The target is a TetR family transcriptional regulator from Salinicoccus.

Target sequence: MRKKEELLLMAAEIIQNEGIQALSMDYLAQKADITKGGVLYHFESKGNLLLKMNQMVIDNFDEKVEKHQKDMTGNYQFTRAYALATLDYLNQDQQSFLPAVFIASYADKDSLDLWQHFSGQWNDAFLADTGDRAKIMKLRLLADGIWFHVLYYRDDVNKREIEKVIHEECRILSEEGS

Starting minibinder: SFEDVLRLLAEIAAFYPESGNKRASLHVLHYAIFLMMGGPGSDETFDLLESVLDRFDPDNEDAQFLREALRRLRERR

Predicted starting complex, target first:
């Protein structure tokens, strides 16, 4: 677990700093100070590496959504949980590599399939959520905007202001008509 | 509607100054493409997004990436 996850985080750093074309199994092995065979023991190909990278992000995000939603009451439960999970991901030590994972998500067919599957599931969960449809869309767009803001603005991200905006919006929606 | 949001995002990306803020245009385009992953976009919306991406330098790696993503999504409809 620790070695495999460490390799995934190093691969994300390579993509973020040098671009996806710089990532190879040989280069990852060099960066990790292990043999190419050591990398291939964990990941059979670059495509498998990219897929596992995306799986780690998605699984972690869904776990955070579930954790937030578990104790929620009232309207907007999934939408508020989604927004709060996005903040949790933003604030993790490893989340500085999120832009690299998103860039990698379209480079590999299996990674694209994975994201299409989960994006569809999230769409269904938003449609099933209770409350005003426009307010659900508003908070979803704000939360999604955080992911892509970090992707394109990296060091210019004002995390504290983002937290204030999301927490205030979630507070307002939690008080609405429960 | 979801389609209305996609069209608006594409139009915003198209209005950005071509030399002024390519990063912001790519940001908006990427988000629109991500939203299309969760549900079908119209042929008109795909065409609009492609036309905005075509305005980027052929050597722009982010634009190349987004063109390929959009092409793959269109094929999967």
């Amino acid at each position: 677990m620790r070695k495999k996850e460490e390799l995934l985080l190093m691969a994300a750093e390579i993509i973020q700093n040098e671009g996806i074309q710089a990532l190879s199994m040989d280069y990852l092995a060099q960066k990790a100070d292990i043999t190419k065979g050591g990398v291939l023991y964990h990941f059979e190909s670059k495509g498998n590496l990219l897929l596992k990278m995306n799986q780690m992000v998605i699984d972690n995000f869904d776990e955070k959504v579930e954790k937030h939603q578990k104790d929620m009451t009232g309207n907007y439960q999934f939408t508020r949980a989604y927004a709060l999970a996005t903040l949790d991901y933003l604030n993790q030590d490893q989340q500085s590599f999120l832009p690299a994972v998103f860039i990698a998500s379209y480079a590999d067919k299996d990674s694209l399939d994975l994201w299409q599957h989960f994006s569809g599931q999230w769409n269904d969960a938003f449609l099933a959520d209770t409350g005003d449809r426009a307010k659900i869309m508003k908070l979803r767009l704000l939360a999604d905007g955080i992911w892509f803001h970090v992707l394109y603005y990296r060091d210019d991200v004002n995390k504290r202001e983002i937290e204030k905006v999301i927490h205030e919006e979630c507070r307002i929606l939690s008080e609405e008509g429960s | 509607s979801f389609e209305d949001v996609l069209r608006l995002l594409a139009e915003i990306a198209a209005f950005y100054p071509e030399s002024g803020n390519k990063r912001a245009s790519l940001h908006v385009l990427h988000y629109a493409i991500f939203l299309m992953m969760g549900g079908p976009g119209s042929d008109e919306t795909f065409d609009l997004l492609e036309s905005v991406l075509d305005r980027f330098d052929p050597d722009n790696e982010d634009a190349q990436f987004l063109r390929e993503a959009l092409r793959r999504l269109r094929e999967r409809r």

Every structure and outcome below reflects a computational prediction of the interface, not an experiment.

## Variant 1: L26A, Y31R, F34N

Binding after L26A, Y31R and F34N is predicted to be worse than that of the starting design. In binder helix 2, Leu26 originally rests on target Tyr152, Tyr31 hydrogen-bonds to target Asp144, and Phe34 meets target Phe102, Trp115 and Phe148. The variant has no reliable pose, and the three effects cannot be separated.

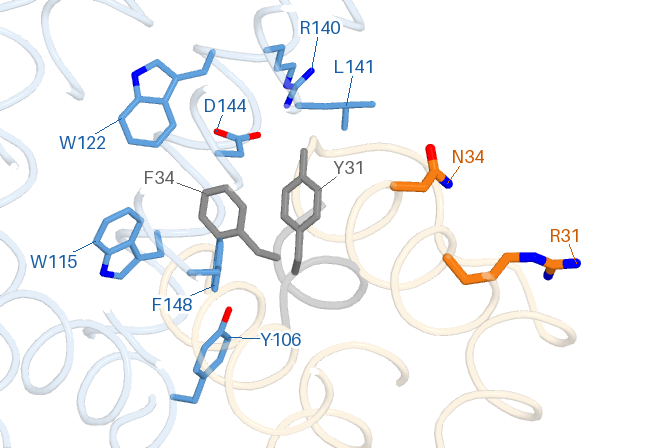
F34N and Y31R overlaid on the earlier pose near target Trp115, Asp144 and Phe148, with old side chains gray, new ones orange and target residues blue. Dashes in these pictures mark polar contacts in a single prediction; the discussion ignores those that don't recur across predictions.

## Variant 2: H27F, F34G, R76Y

H27F, F34G and R76Y together likely disfavor complex formation, and no dependable pose emerges. They replace the histidine lying against target Phe148, His149, Tyr152 and Tyr153, remove the ring at binder position 34, and give up the helix 4 salt bridge to target Asp113. Any of these could matter.

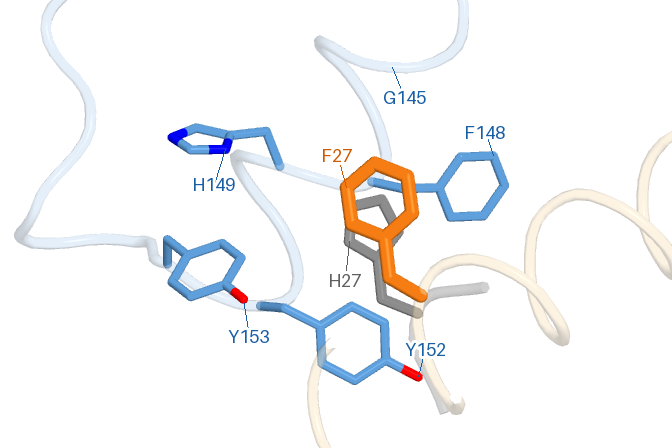
H27F beside target Phe148, His149, Tyr152 and Tyr153.

## Variant 3: F34N

With F34N alone, the binder is expected to grip the target less well, and its placement is uncertain. A small polar amide probably cannot replace a phenyl ring among target Phe102, Trp115 and Phe148. This loss could suffice to explain variant 1.

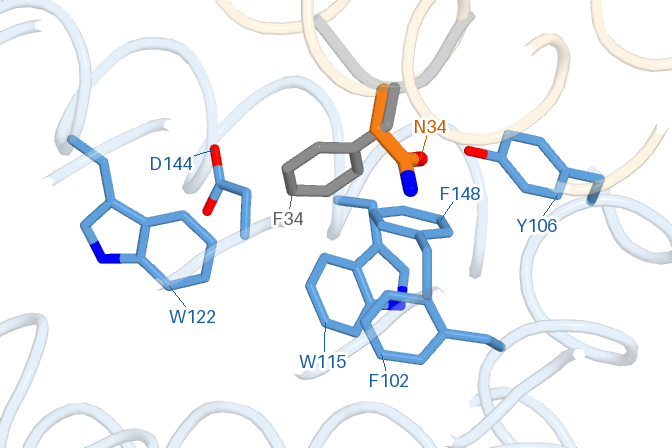
F34N overlaid on the earlier pose among target Phe102, Trp115 and Phe148.

## Variant 4: L35Q, L66V, L73W

The combination of L35Q, L66V and L73W is likely detrimental to binding. Originally, binder Leu35 grazes target Arg140, Leu141 and Asp144, Leu66 brushes target Tyr152, and Leu73 leans on target Gln116. Without a trustworthy new pose, these modest contacts leave the cause unresolved.

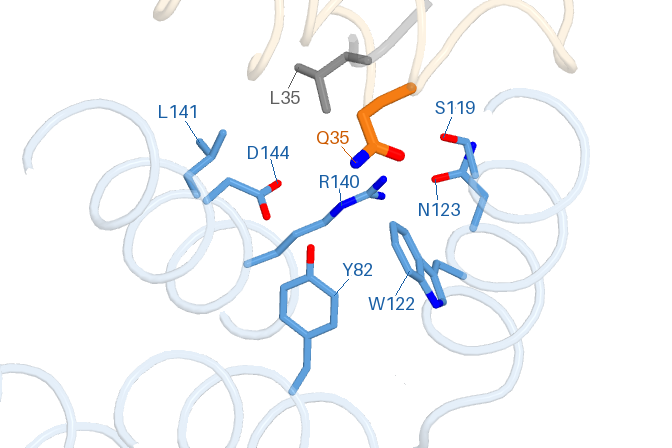
L35Q near target Arg140, Leu141 and Asp144.

## Variant 5: Y31Q

Y31Q is predicted to make a better binder and becomes the running best. Tyrosine lies against target Leu141, Asp144 and Phe148, hydrogen-bonding to the aspartate; glutamine keeps Phe148 and bonds instead to the Leu141 backbone. Its slimmer side chain may let the helix settle, since binder Phe34 now reaches target Asp144 and Leu35 meets target Arg140, although a hydrogen bond to target Asn123 is lost.

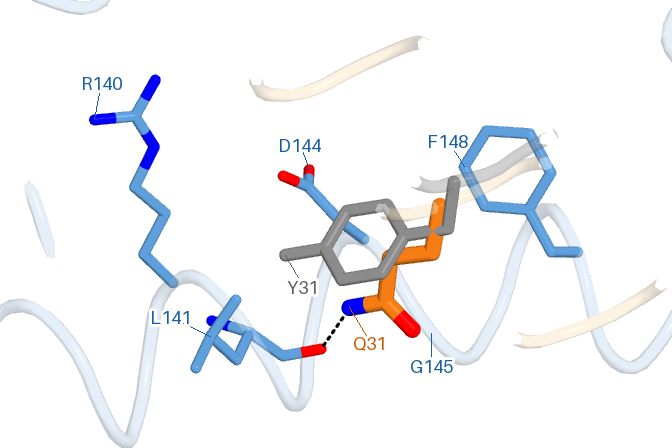
Y31Q beside target Leu141, Asp144 and Phe148.

## Variant 6: L66Y

Modelled binding after L66Y is worse than that of the running best. In helix 4, tyrosine turns a glancing contact with target Tyr152 into a hydrogen bond, and helix 2 gains contacts. However, binder Arg72 loses its bond to the target Tyr106 backbone and Arg76 leaves target Leu112, suggesting a shift that costs more than it gains.

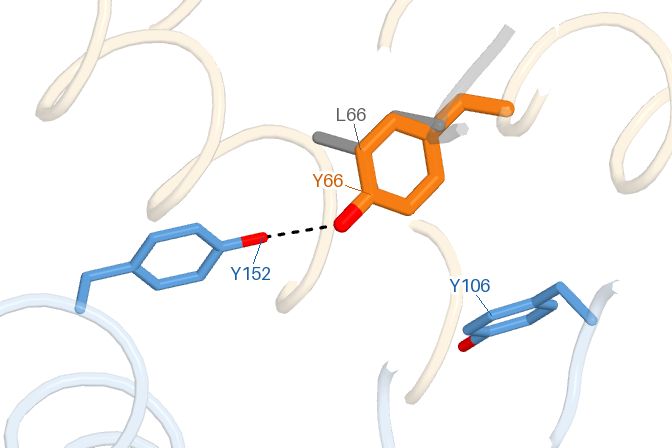
L66Y with target Tyr106 and Tyr152.

## Variant 7: H30M

H30M likely disfavors complex formation. Binder His30, in helix 2, sits among target Tyr106, Phe148 and Tyr152 and hydrogen-bonds to the last. Methionine adds nonpolar contact with target Ile103 and Leu151 but loses Tyr106 and the hydrogen bond, an apparently poor exchange.

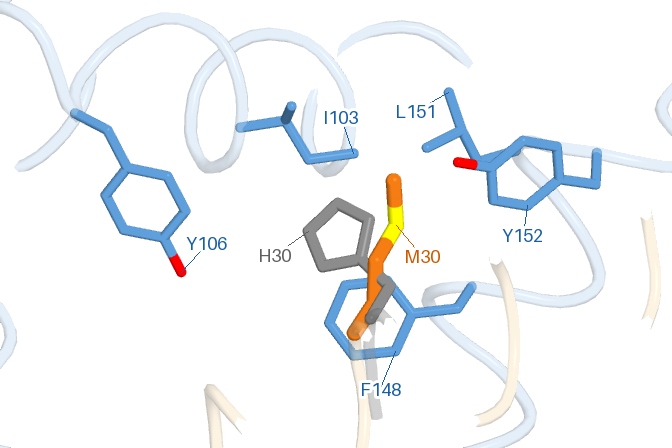
H30M among target Ile103, Tyr106, Phe148, Leu151 and Tyr152.

## Variant 8: H27K, M37P, F65E

With H27K, M37P and F65E, the predicted grip on the target is far worse, with no credible pose. Lysine and glutamate introduce charges where binder rings faced largely aromatic and nonpolar surfaces. Proline removes the methionine's contacts with target Tyr106, Trp115 and Gln116 and may distort helix 2. Their individual shares are unknown.

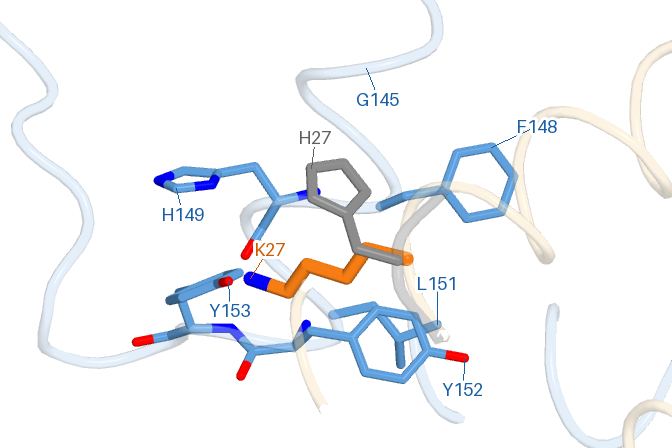
H27K overlaid on the earlier pose near target Phe148, His149 and Tyr153.

## Variant 9: H30Y

Relative to the running best, H30Y is likely detrimental to binding. Tyrosine still touches target Phe148 and Tyr152 but, like methionine, loses the histidine's hydrogen bond and its contact with target Tyr106. Binder Met37 also leaves target Trp115. New hydrogen bonds elsewhere do not appear to compensate.

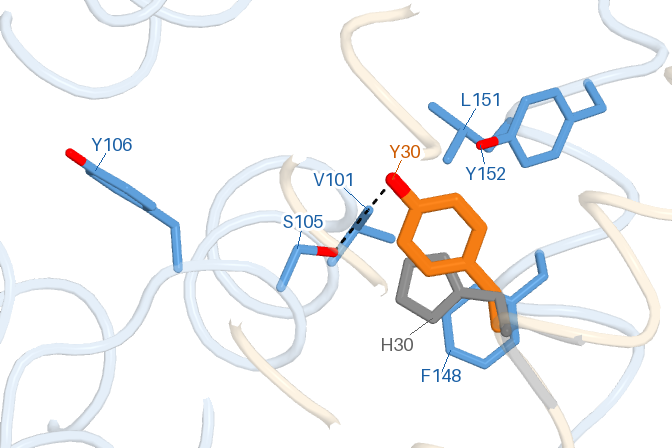
H30Y near target Tyr106, Phe148 and Tyr152.

## Variant 10: H27A

Against the running best, H27A is predicted to give a better binder, and it is carried forward with Y31Q. Alanine retains target Phe148 and Tyr152 while releasing His149 and Tyr153. Nearby, binder Asn21 gains a hydrogen bond to target Tyr153 and Arg23 a salt bridge to target Asp156. Removing the ring may let this end of helix 2 seat more favorably.

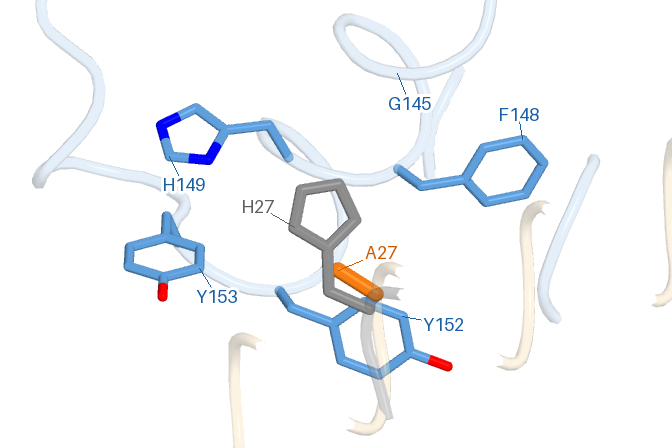
H27A facing target Phe148, His149, Tyr152 and Tyr153.

## Variant 11: A24L, Q31E, F34G

Computed binding after A24L, Q31E and F34G is far worse than that of the running best, and the pose is unresolved. Leucine adds bulk where the binder backbone bonds to target Tyr153, glutamate brings negative charge near target Asp144, and glycine forfeits Phe34's aromatic contacts. The last echoes variant 3, though all may contribute.

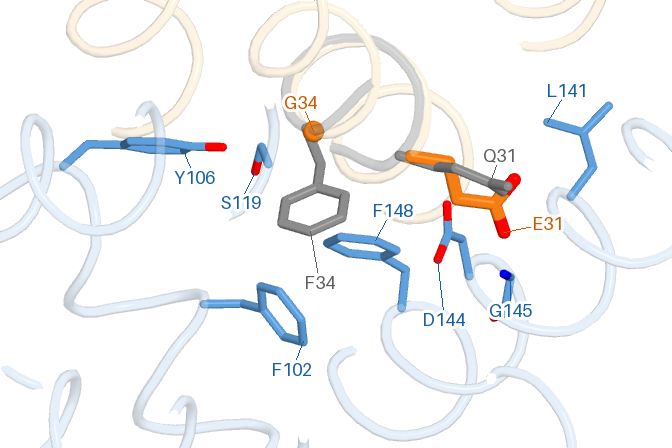
Q31E and F34G overlaid on the earlier pose near target Phe102, Asp144 and Phe148.

## Variant 12: F65Y, R72V, R76N

F65Y, R72V and R76N, all in helix 4, likely leave complex formation about unchanged and are not kept. Tyr65 preserves contact with target Ile103 and Tyr106. Val72 still touches target Leu112 but loses the bond to the Tyr106 backbone, while Asn76 gives up bonds to target Asp113 and Gln116. These polar links may be dispensable, or offset by removing a positive charge near target Lys109.

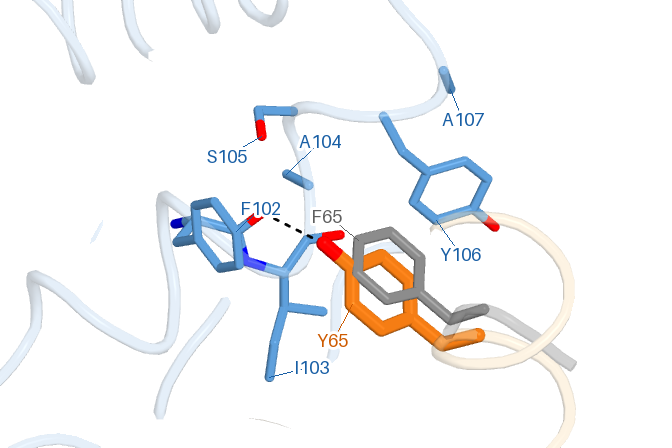
F65Y beside target Ile103 and Tyr106.

## Variant 13: A27E

With A27E, the binder is expected to grip the target about as well as before, so alanine stays. Glutamate adds hydrogen bonds to target His149, but binder Asn21 and Ala24 lose theirs to target Tyr153. The trade appears even, suggesting that position 27 need not be small.

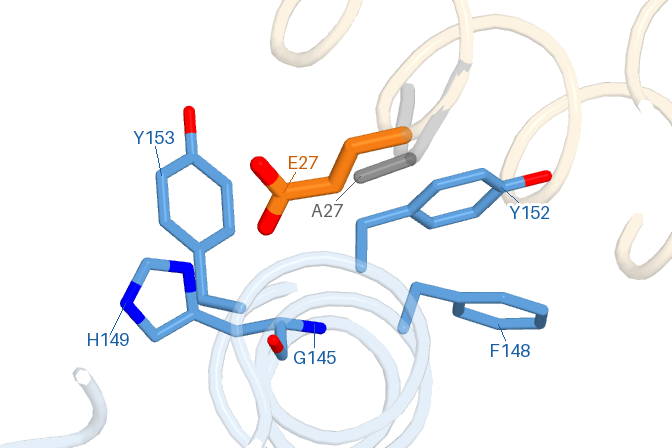
A27E near target His149, Tyr152 and Tyr153.

## Variant 14: R23F, H30F, R76N

Together, R23F, H30F and R76N are likely detrimental to binding. Phe23 keeps target Tyr152 and Tyr153 but loses the salt bridge to target Asp156, while Asn76 hydrogen-bonds to target Asp113 and Gln116. Phe30 cannot reproduce the histidine's bonds to target Tyr152 and the Phe102 backbone. This fits earlier results at position 30 without isolating the cause.

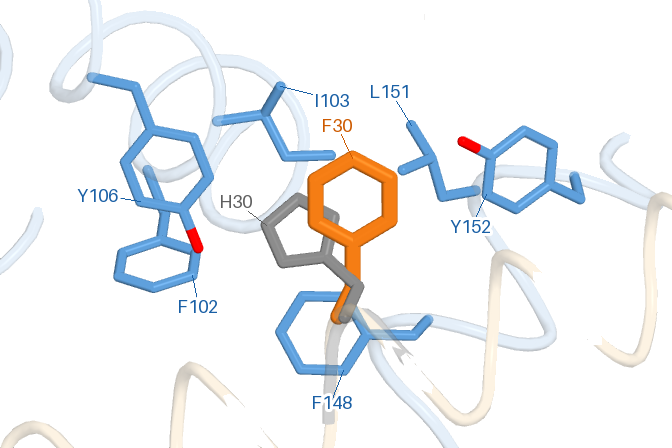
H30F among target Phe102, Ile103, Phe148 and Tyr152.

## Variant 15: H30L, L66I, A69S

H30L, L66I and A69S are predicted to leave a poorer binder than the running best. Leu30 contacts target Ile103, Phe148 and Tyr152 without the histidine's hydrogen bonds. Ile66 loses a faint contact with target Tyr152, and Ser69 stays against target Tyr106. The missing histidine is again a plausible, though unproven, cause.

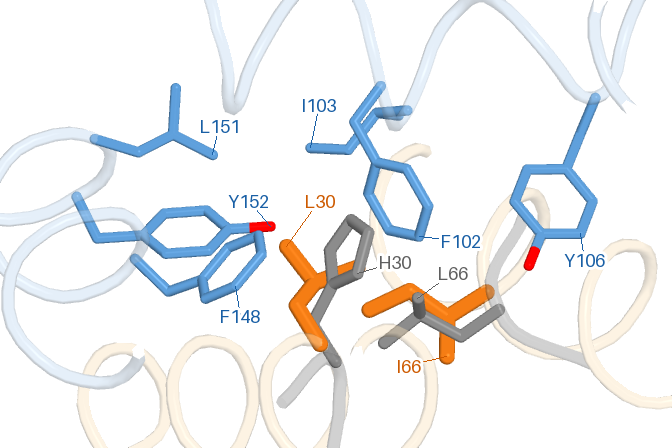
H30L and L66I near target Ile103, Phe148 and Tyr152.

## Variant 16: L35F, G41T, F65I

Predicted binding after L35F, G41T and F65I is better than that of the running best, and all three are kept. Where leucine only skims target Arg140 and Leu141, Phe35 lies against both and reaches Met137. Loop position 41 makes no lasting contact either way. Ile65 releases target Ile103 but keeps Tyr106, to which binder His30 now hydrogen-bonds. Fuller packing and the new bond may both help, but no substitution can be credited alone.

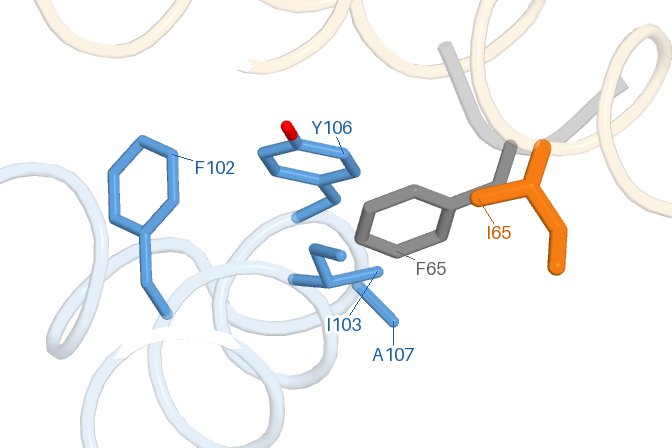
F65I beside target Ile103 and Tyr106.

## Variant 17: L73V

L73V likely disfavors complex formation. In helix 4, leucine rests against target Leu112, which the shorter valine scarcely reaches. Binder Arg76 also approaches the like-charged target Lys109. Lost packing and repulsion could both contribute, and leucine is retained.

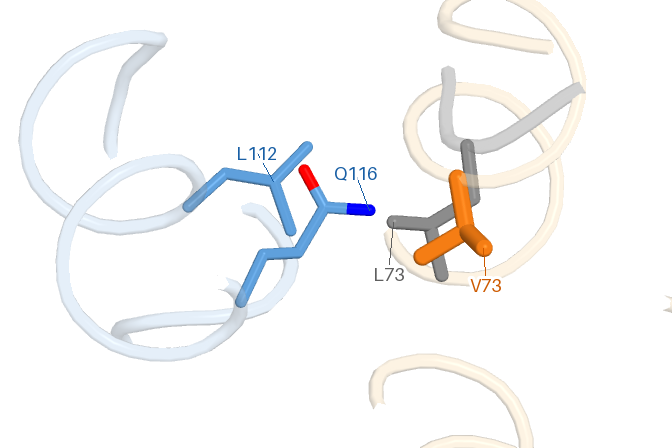
L73V near target Leu112 and Gln116.

## Final design and target preferences

The best design overall is variant 16, carrying H27A, Y31Q, L35F, G41T and F65I. It is predicted to bind far better than the starting design, with a confidently modelled interface.

Final sequence: SFEDVLRLLAEIAAFYPESGNKRASLAVLHQAIFFMMGGPTSDETFDLLESVLDRFDPDNEDAQILREALRRLRERR

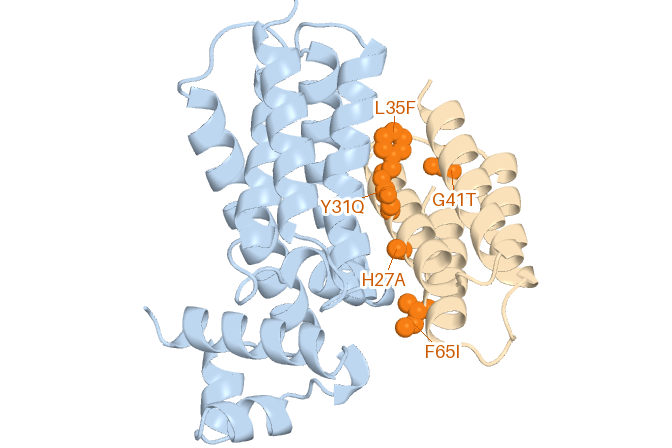
The final complex, with the target pale blue, the binder pale orange and side chains differing from the start as orange spheres.

The predictions favor a binder whose helix 2 lies along the target's aromatic surface. Binder position 34 suits a large hydrophobic ring against target Phe102, Trp115 and Phe148. Position 30 suits histidine, which both packs and hydrogen-bonds with target Tyr106 and Tyr152. Glutamine is preferred to tyrosine at 31, by the target Leu141 backbone, and alanine to histidine at 27, where glutamate is also tolerated. Phenylalanine at 35 covers target Met137, Arg140 and Leu141, although it is tested only in combination.

In helix 4, the predictions favor leucine over valine at 73, against target Leu112, and accommodate isoleucine or an aromatic ring at 65, against target Tyr106. The arginines at 72 and 76 appear more negotiable. The models argue against small or polar residues at 34, replacing His30, and tyrosine at 66, whose added hydrogen bond accompanies poorer predicted binding.